Shaping a minibinder against RnfG

The starting design is a 93-residue minibinder that sets two helices against a protein annotated as NADH:ubiquinone oxidoreductase subunit RnfG, from Fusobacterium necrogenes. All structures and binding outcomes here are computed predictions, untested by experiment.

Target sequence, possibly a single domain: MKKILFMMAVLSVVAISAEVKEGVGKGYKGDIKLGVEVEGDKIVDIKVLECKESANIGGKALPKLIEQALVKQSADIDNVAGASRTSKGFKEALNNALGK

Starting binder sequence: SIKEFIKENKEEILKILIKEQIENLIILPEILKDLKETYNELKEAIKNAEKGNPDSEELVRYYTVRLIIKIERVLRQIARIIATTILIIIVLN

The binder's first helix rests Phe5, Ile16 and Glu20 on a hydrophobic stretch near the target's N-terminus. Its second helix makes most of the contacts. Binder Leu59, Tyr62, Val65 and Ile69 cover target Pro63, Ile66, Leu70, Val71 and Val44. Binder Arg66, Lys70, Arg73 and Arg76 form salt bridges with the target's strand residues Glu37, Glu39 and Asp45. This design is the current lead at the outset.

1. Against the target, F5Q/I69Y/T84N makes for a far worse predicted binder. In the lead, binder Phe5 lies on target Met7, Ile69 sits against target Val44 and Leu70, and Thr84 grazes target Val14. The variant cannot be placed reliably, so its contacts are unknown. Tyrosine may be too bulky at position 69, but its effect cannot be separated from the other two.

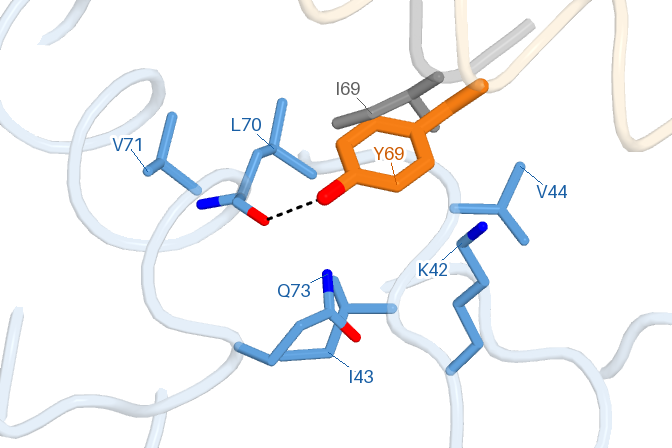
I69Y, with the old side chain in gray, the new one in orange, and target residues including Val44, Leu70 and Val71 in blue. The close-ups each come from a single predicted structure, whose polar contacts are dashed; only those that persist from model to model count as bonds in the text.

2. Next to the current lead, the F5D/L17Y/R66N variant is predicted to bind the target far worse. No dependable binding mode emerges. Asparagine lacks the charge that lets binder Arg66 pair with target Asp45. Aspartate puts a charge where binder Phe5 meets target Met7, and tyrosine enlarges a side chain that only brushes target Leu11. Any of these could contribute.

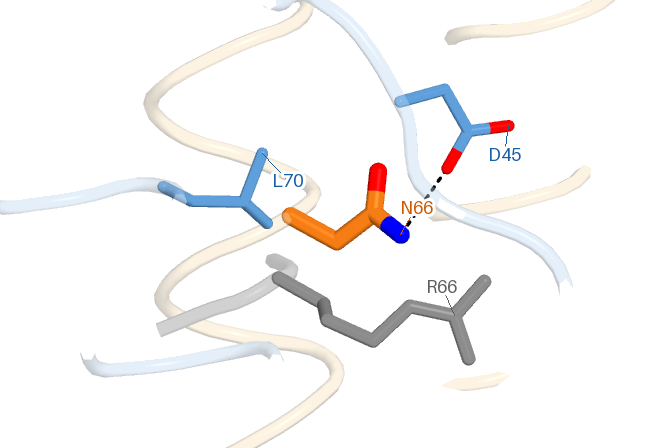
R66N beside target Asp45 and Leu70.

3. Under the F5R/E20V/E58S variant, interaction with the target is expected to be favoured. Binder Glu20 rests on target Ala15, whereas Val20 covers both Val14 and Ala15. Trading a charge for a small hydrophobic group on this nonpolar surface plausibly helps, and binder Asp55 also settles against target Lys60. The gain comes although Arg5 lets go of target Met7 and Ser58 gives up a salt bridge to target Lys64. This variant becomes the current lead.

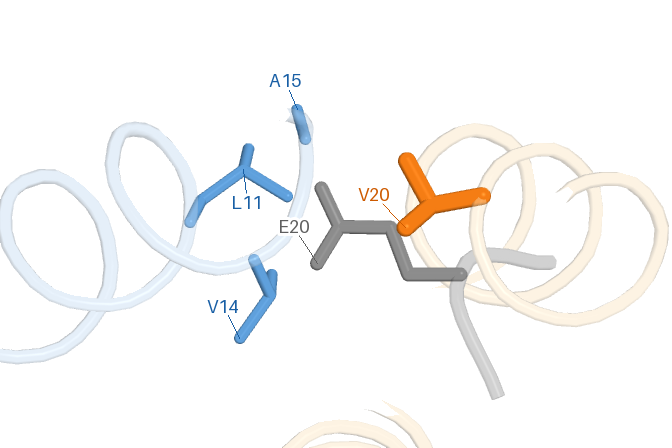
E20V with target Leu11, Val14 and Ala15.

4. V65I/E72Y/L87I makes for a much poorer binder in the prediction. In the lead, binder Val65 nestles among target Glu67, Leu70 and Val71, Leu87 lies on target Val10, and Glu72 has no lasting contact. The variant has no trustworthy placement. One more carbon at position 65 may crowd the target helix, or isoleucine's branching near the backbone may fit poorly at 87.

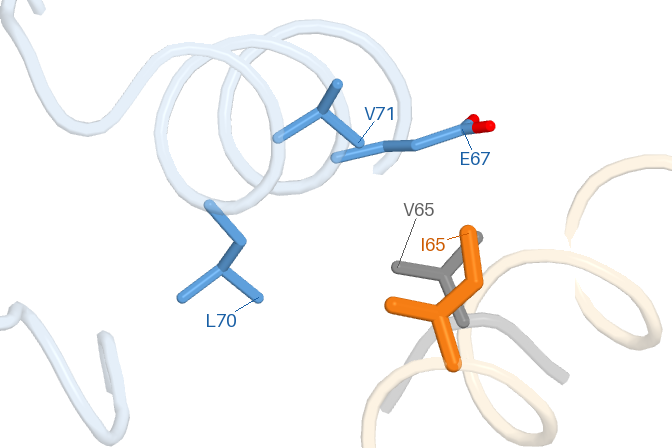
V65I among target Glu67, Leu70 and Val71.

5. Compared with the current lead, the R61G/I69V/V91E variant is modelled as binding better. Binder Val69 keeps the contact with target Val44 but no longer reaches Leu70. Binder positions 61 and 91 only skim target Glu67 and Met7, before and after. Elsewhere, binder Arg80 gains contact with target Ile16, and binder Arg76 loses a close approach to the like charge of target Lys42. Smaller side chains may let the helix seat better, though the contacts give no clear cause. All three substitutions are carried forward.

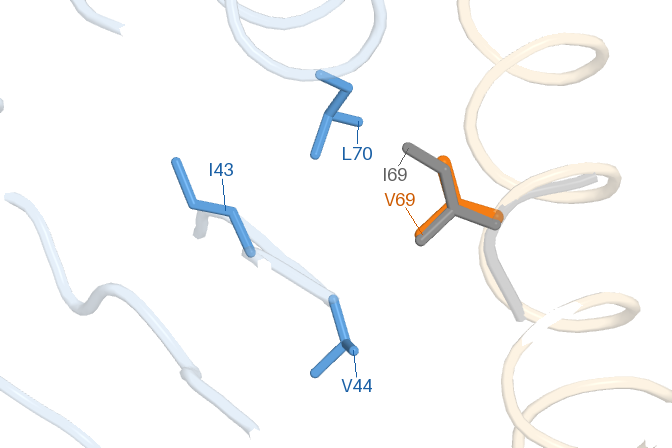
I69V near target Ile43, Val44 and Leu70.

6. With S58Q/R80L/L87G, the computed interaction is disfavoured. Binder Arg80 lies across target Val14 and Ile16 and pairs with Glu39, while Leu80 meets only Val13. Binder Leu87 covers target Met7 and Val10, while Gly87 hardly reaches Met7. Gln58 gains packing against target Lys64, but binder Asp55 loses its packing against Lys60. The lost salt bridge and hydrophobic cover probably outweigh the gain, and the lead stands.

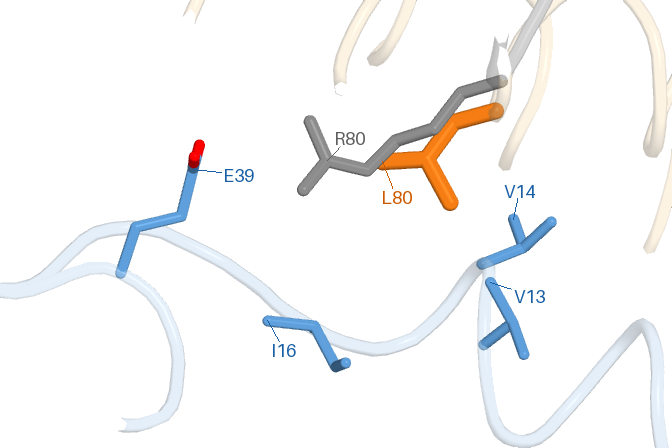
R80L with target Val13, Val14, Ile16 and Glu39.

7. Against the target, I16M/K70N/R73F is expected to give a far worse binder. In the lead, binder Lys70 pairs with target Asp45, and Arg73 bridges target Glu37 and Glu39 while leaning on Val44. Binder Ile16 only grazes target Leu11. The variant's position is uncertain, but neither asparagine nor phenylalanine can form a salt bridge. Removing two positive charges opposite an acidic surface is a likely cause.

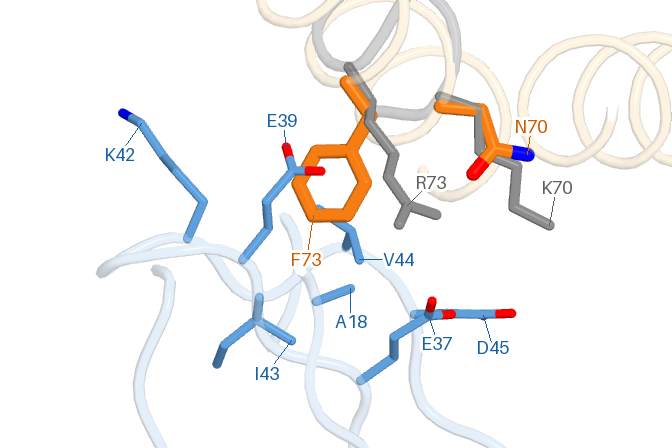
R73F/K70N laid onto the earlier design's pose, with target Glu37, Glu39, Val44 and Asp45.

8. Next to the current lead, the E50L/S58I/R73Y variant shows better predicted binding. Binder Tyr73 gives up arginine's two salt bridges and lies against target Glu39 and Val44. Its ring offers a broad packing surface, and its hydroxyl may suit the acidic surroundings. Ile58 presses on target Lys64, which serine scarcely reaches, while position 50 stays out of steady contact. Binder Asn24 also gains a hydrogen bond to the backbone of target Val14, and Arg76 gains packing against target Glu39. The three substitutions pass together into the new lead.

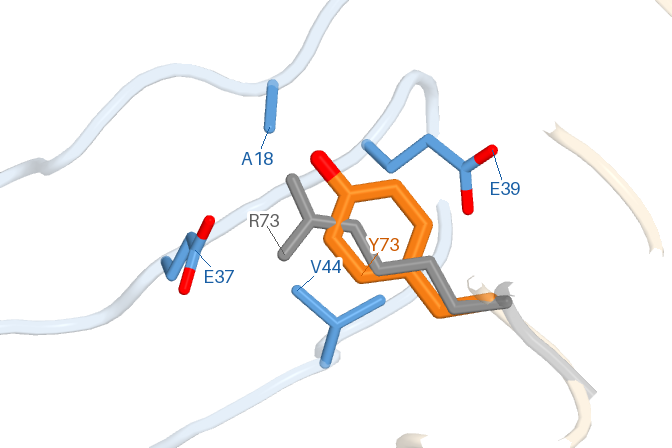
R73Y with target Ala18, Glu37, Glu39 and Val44.

9. Under Y73L/R76L/L87I, interaction is predicted to be strongly disfavoured. No reliable arrangement of the two proteins is found. In the lead, binder Tyr73 and Arg76 both contact target Glu39, the arginine through a salt bridge, and two leucines would offer that carboxylate no polar partner. Any relief of repulsion between binder Arg76 and target Lys42 is evidently not enough. L87I, opposite target Val10, may also contribute.

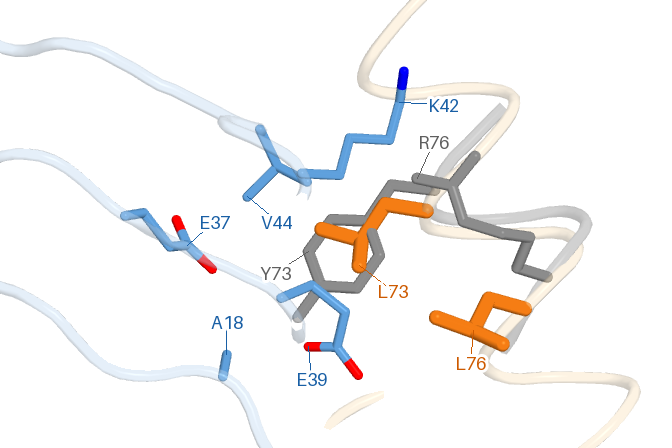
R76L/Y73L facing target Glu37, Glu39, Lys42 and Val44.

10. I68T/Y73R/T84A makes for a worse modelled binder. Binder Arg73 regains a salt bridge to target Glu37 and still lies on Glu39 and Val44. Position 68 makes no steady contact either way, and Ala84 meets target Val13 where threonine brushes Val14. The binder's first helix changes partners: Leu17 moves from target Leu11 to Val10, Val20 trades Ala15 for Val13, Ile13 picks up Phe6, and Asn24 loses its hydrogen bond. This shift may cost more than the salt bridge returns.

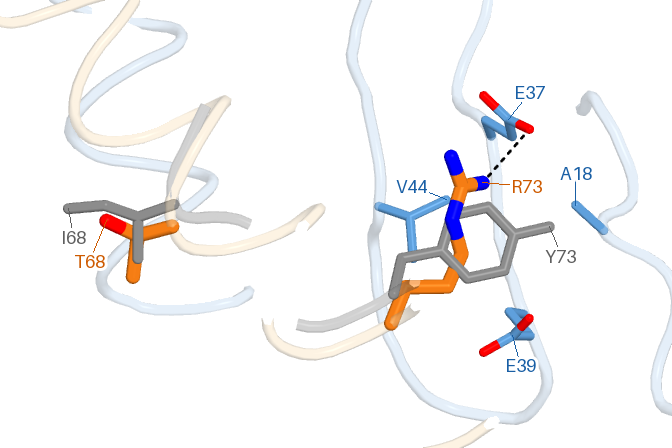
Y73R/I68T with target Glu37, Glu39 and Val44.

11. Relative to the current lead, the L17R/Y73F/E91G variant is computed to bind far worse. Its own contacts cannot be assigned with confidence. Arginine brings a charge to where binder Leu17 meets target Leu11, and phenylalanine removes the hydroxyl from a ring lying on target Glu39. Glycine may loosen the binder's helix end, where Glu91 just reaches target Met7. The hydroxyl may matter, but this variant does not isolate it.

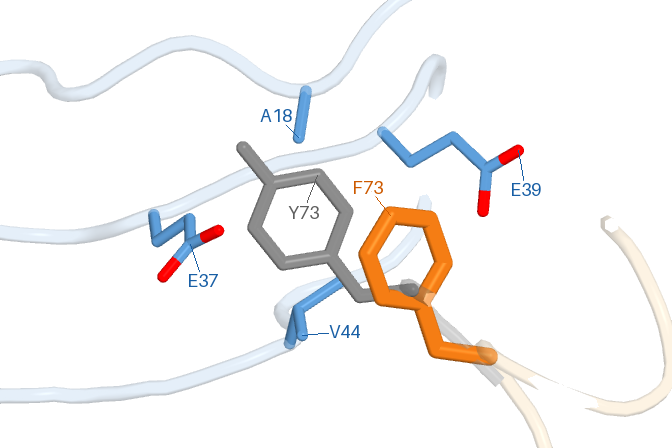
Y73F beside target Glu37, Glu39 and Val44.

12. With D55N/Y62F/R76F, the expected interaction is heavily disfavoured. The variant finds no convincing position. It removes the charges behind two of the lead's salt bridges, binder Asp55 to target Lys60 and binder Arg76 to target Glu39, which could explain the drop. It also takes the hydroxyl from binder Tyr62, which covers target Pro63 and Ile66.

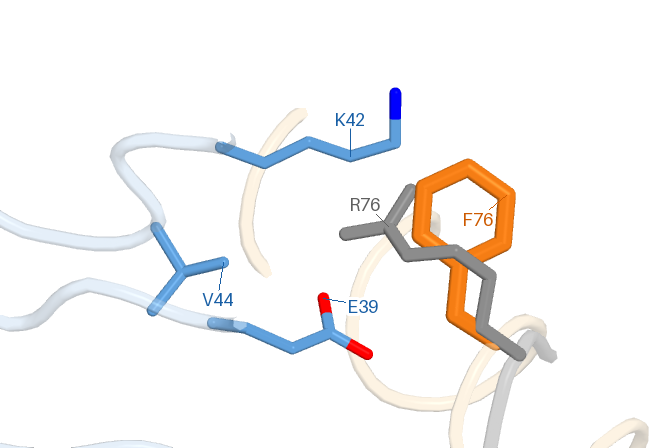
R76F superimposed on the earlier design's pose, with target Glu39, Lys42 and Val44.

13. Against the target, L59W/V65A/Y73R leaves predicted binding about unchanged. Binder Trp59 covers target Pro63 as leucine does, and Ala65 keeps target Glu67 and Leu70 but loses Val71. Arg73 exchanges packing against target Glu39 for salt bridges to Glu37 and Glu39. Binder Ile58 and Val69 gain contact with target Pro63 and Leu70, while binder Arg76 and Arg80 lose packing against target Glu39 and Ile16. Gains and losses appear to cancel, and the lead is kept.

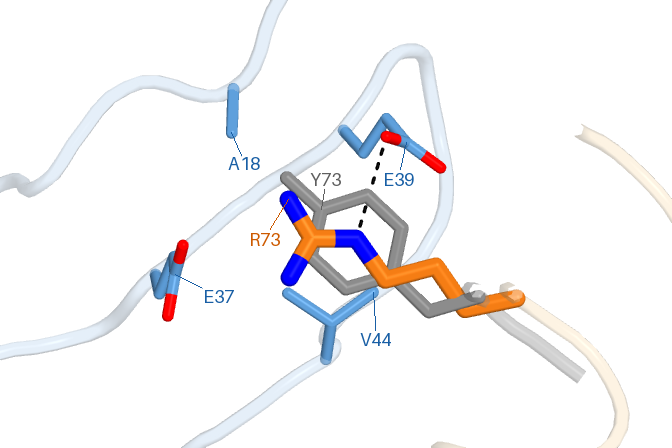
Y73R with target Ala18, Glu37, Glu39 and Val44.

14. Next to the current lead, the V20A/Y62R/L87I variant is expected to bind much less well. The modelled complex is too uncertain to interpret. Alanine would cover less of target Val14 and Ala15 than binder Val20 does, and arginine replaces an aromatic ring with a flexible, charged chain over target Pro63 and Ile66. Both could weaken hydrophobic packing, as could reshaping binder Leu87 opposite target Val10.

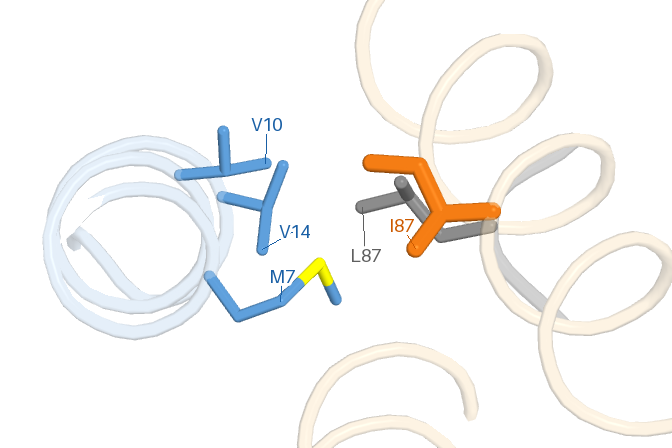
L87I laid onto the earlier design's pose, with target Met7, Val10 and Val14.

15. Under I16V/I58T/V65L, the modelled interaction is sharply disfavoured. No reliable fit emerges. Two substitutions shorten side chains that touch the target in the lead, binder Ile16 on target Leu11 and binder Ile58 on target Lys64. The third enlarges binder Val65. Since an earlier lead tolerates serine at 58, crowding against target Glu67, Leu70 and Val71 is a reasonable suspect.

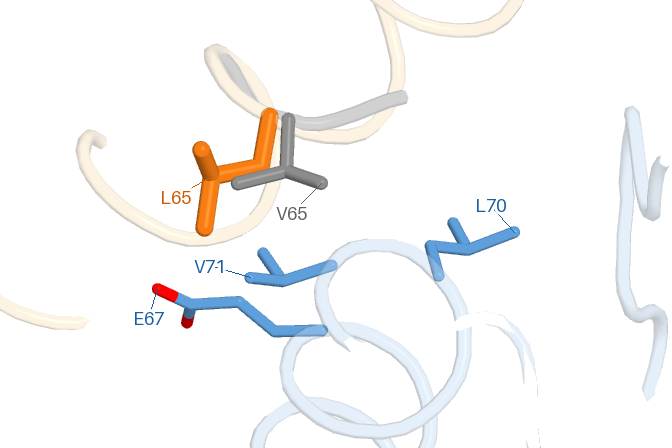
V65L set on the earlier design's pose, among target Glu67, Leu70 and Val71.

16. N24S/V65M/T84Y makes for a far worse predicted binder. This variant also cannot be positioned with confidence. Serine may be too short to keep binder Asn24's hydrogen bond to the backbone of target Val14, and tyrosine adds bulk where Thr84 just touches that same residue. Methionine lengthens binder position 65, which again suggests limited room against the target helix.

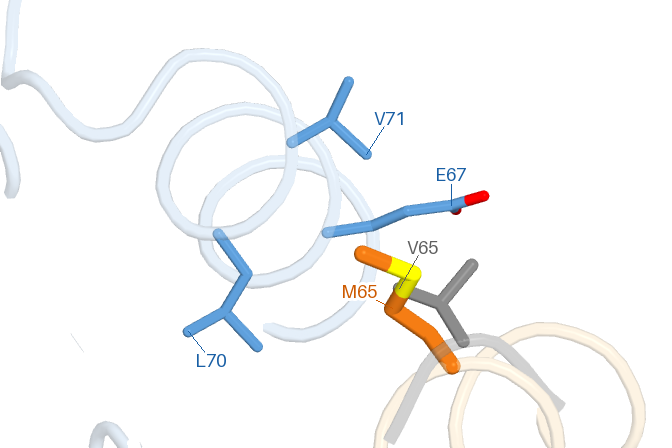
V65M with target Glu67, Leu70 and Val71.

The best design overall is variant 8, which differs from the start by F5R/E20V/E50L/E58I/R61G/I69V/R73Y/V91E. It is predicted to bind far better than the starting design, with a confidently modelled interface.

Final binder sequence: SIKERIKENKEEILKILIKVQIENLIILPEILKDLKETYNELKEAIKNALKGNPDSEILVGYYTVRLIVKIEYVLRQIARIIATTILIIIELN

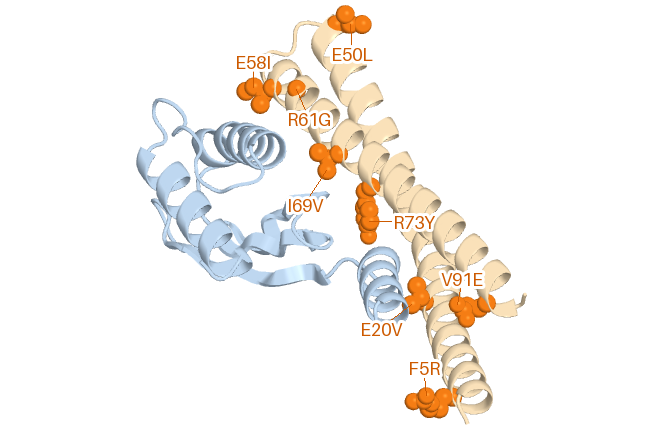
The whole final complex, with the target in pale blue, the binder in pale orange, and side chains that differ from the start as orange spheres.

What does this target want from a binder? Substitutions come in threes throughout, so each preference is an inference. Opposite the target's hydrophobic N-terminal stretch, the predictions favour nonpolar side chains at binder positions 16, 17, 20 and 87, with Asn24 hydrogen bonding to the target backbone. Along the target helix from Lys60 to Val71, they favour binder Asp55 as a charge partner, hydrophobic residues at 58 and 59, Tyr62, and a small side chain at 65. Over the target's acidic strands, they favour positive charges at binder 66, 70, 76 and 80, valine at 69, and a residue at 73 that combines packing surface with a polar tip, either tyrosine or arginine.

The predictions argue against enlarging binder position 65 beyond valine, putting a wholly nonpolar residue at 73, or removing the charges that face target Glu39 and Asp45. They also counsel caution with charges at binder positions 17 and 62, and with the seemingly mild L87I, which appears only in variants with far worse predicted binding.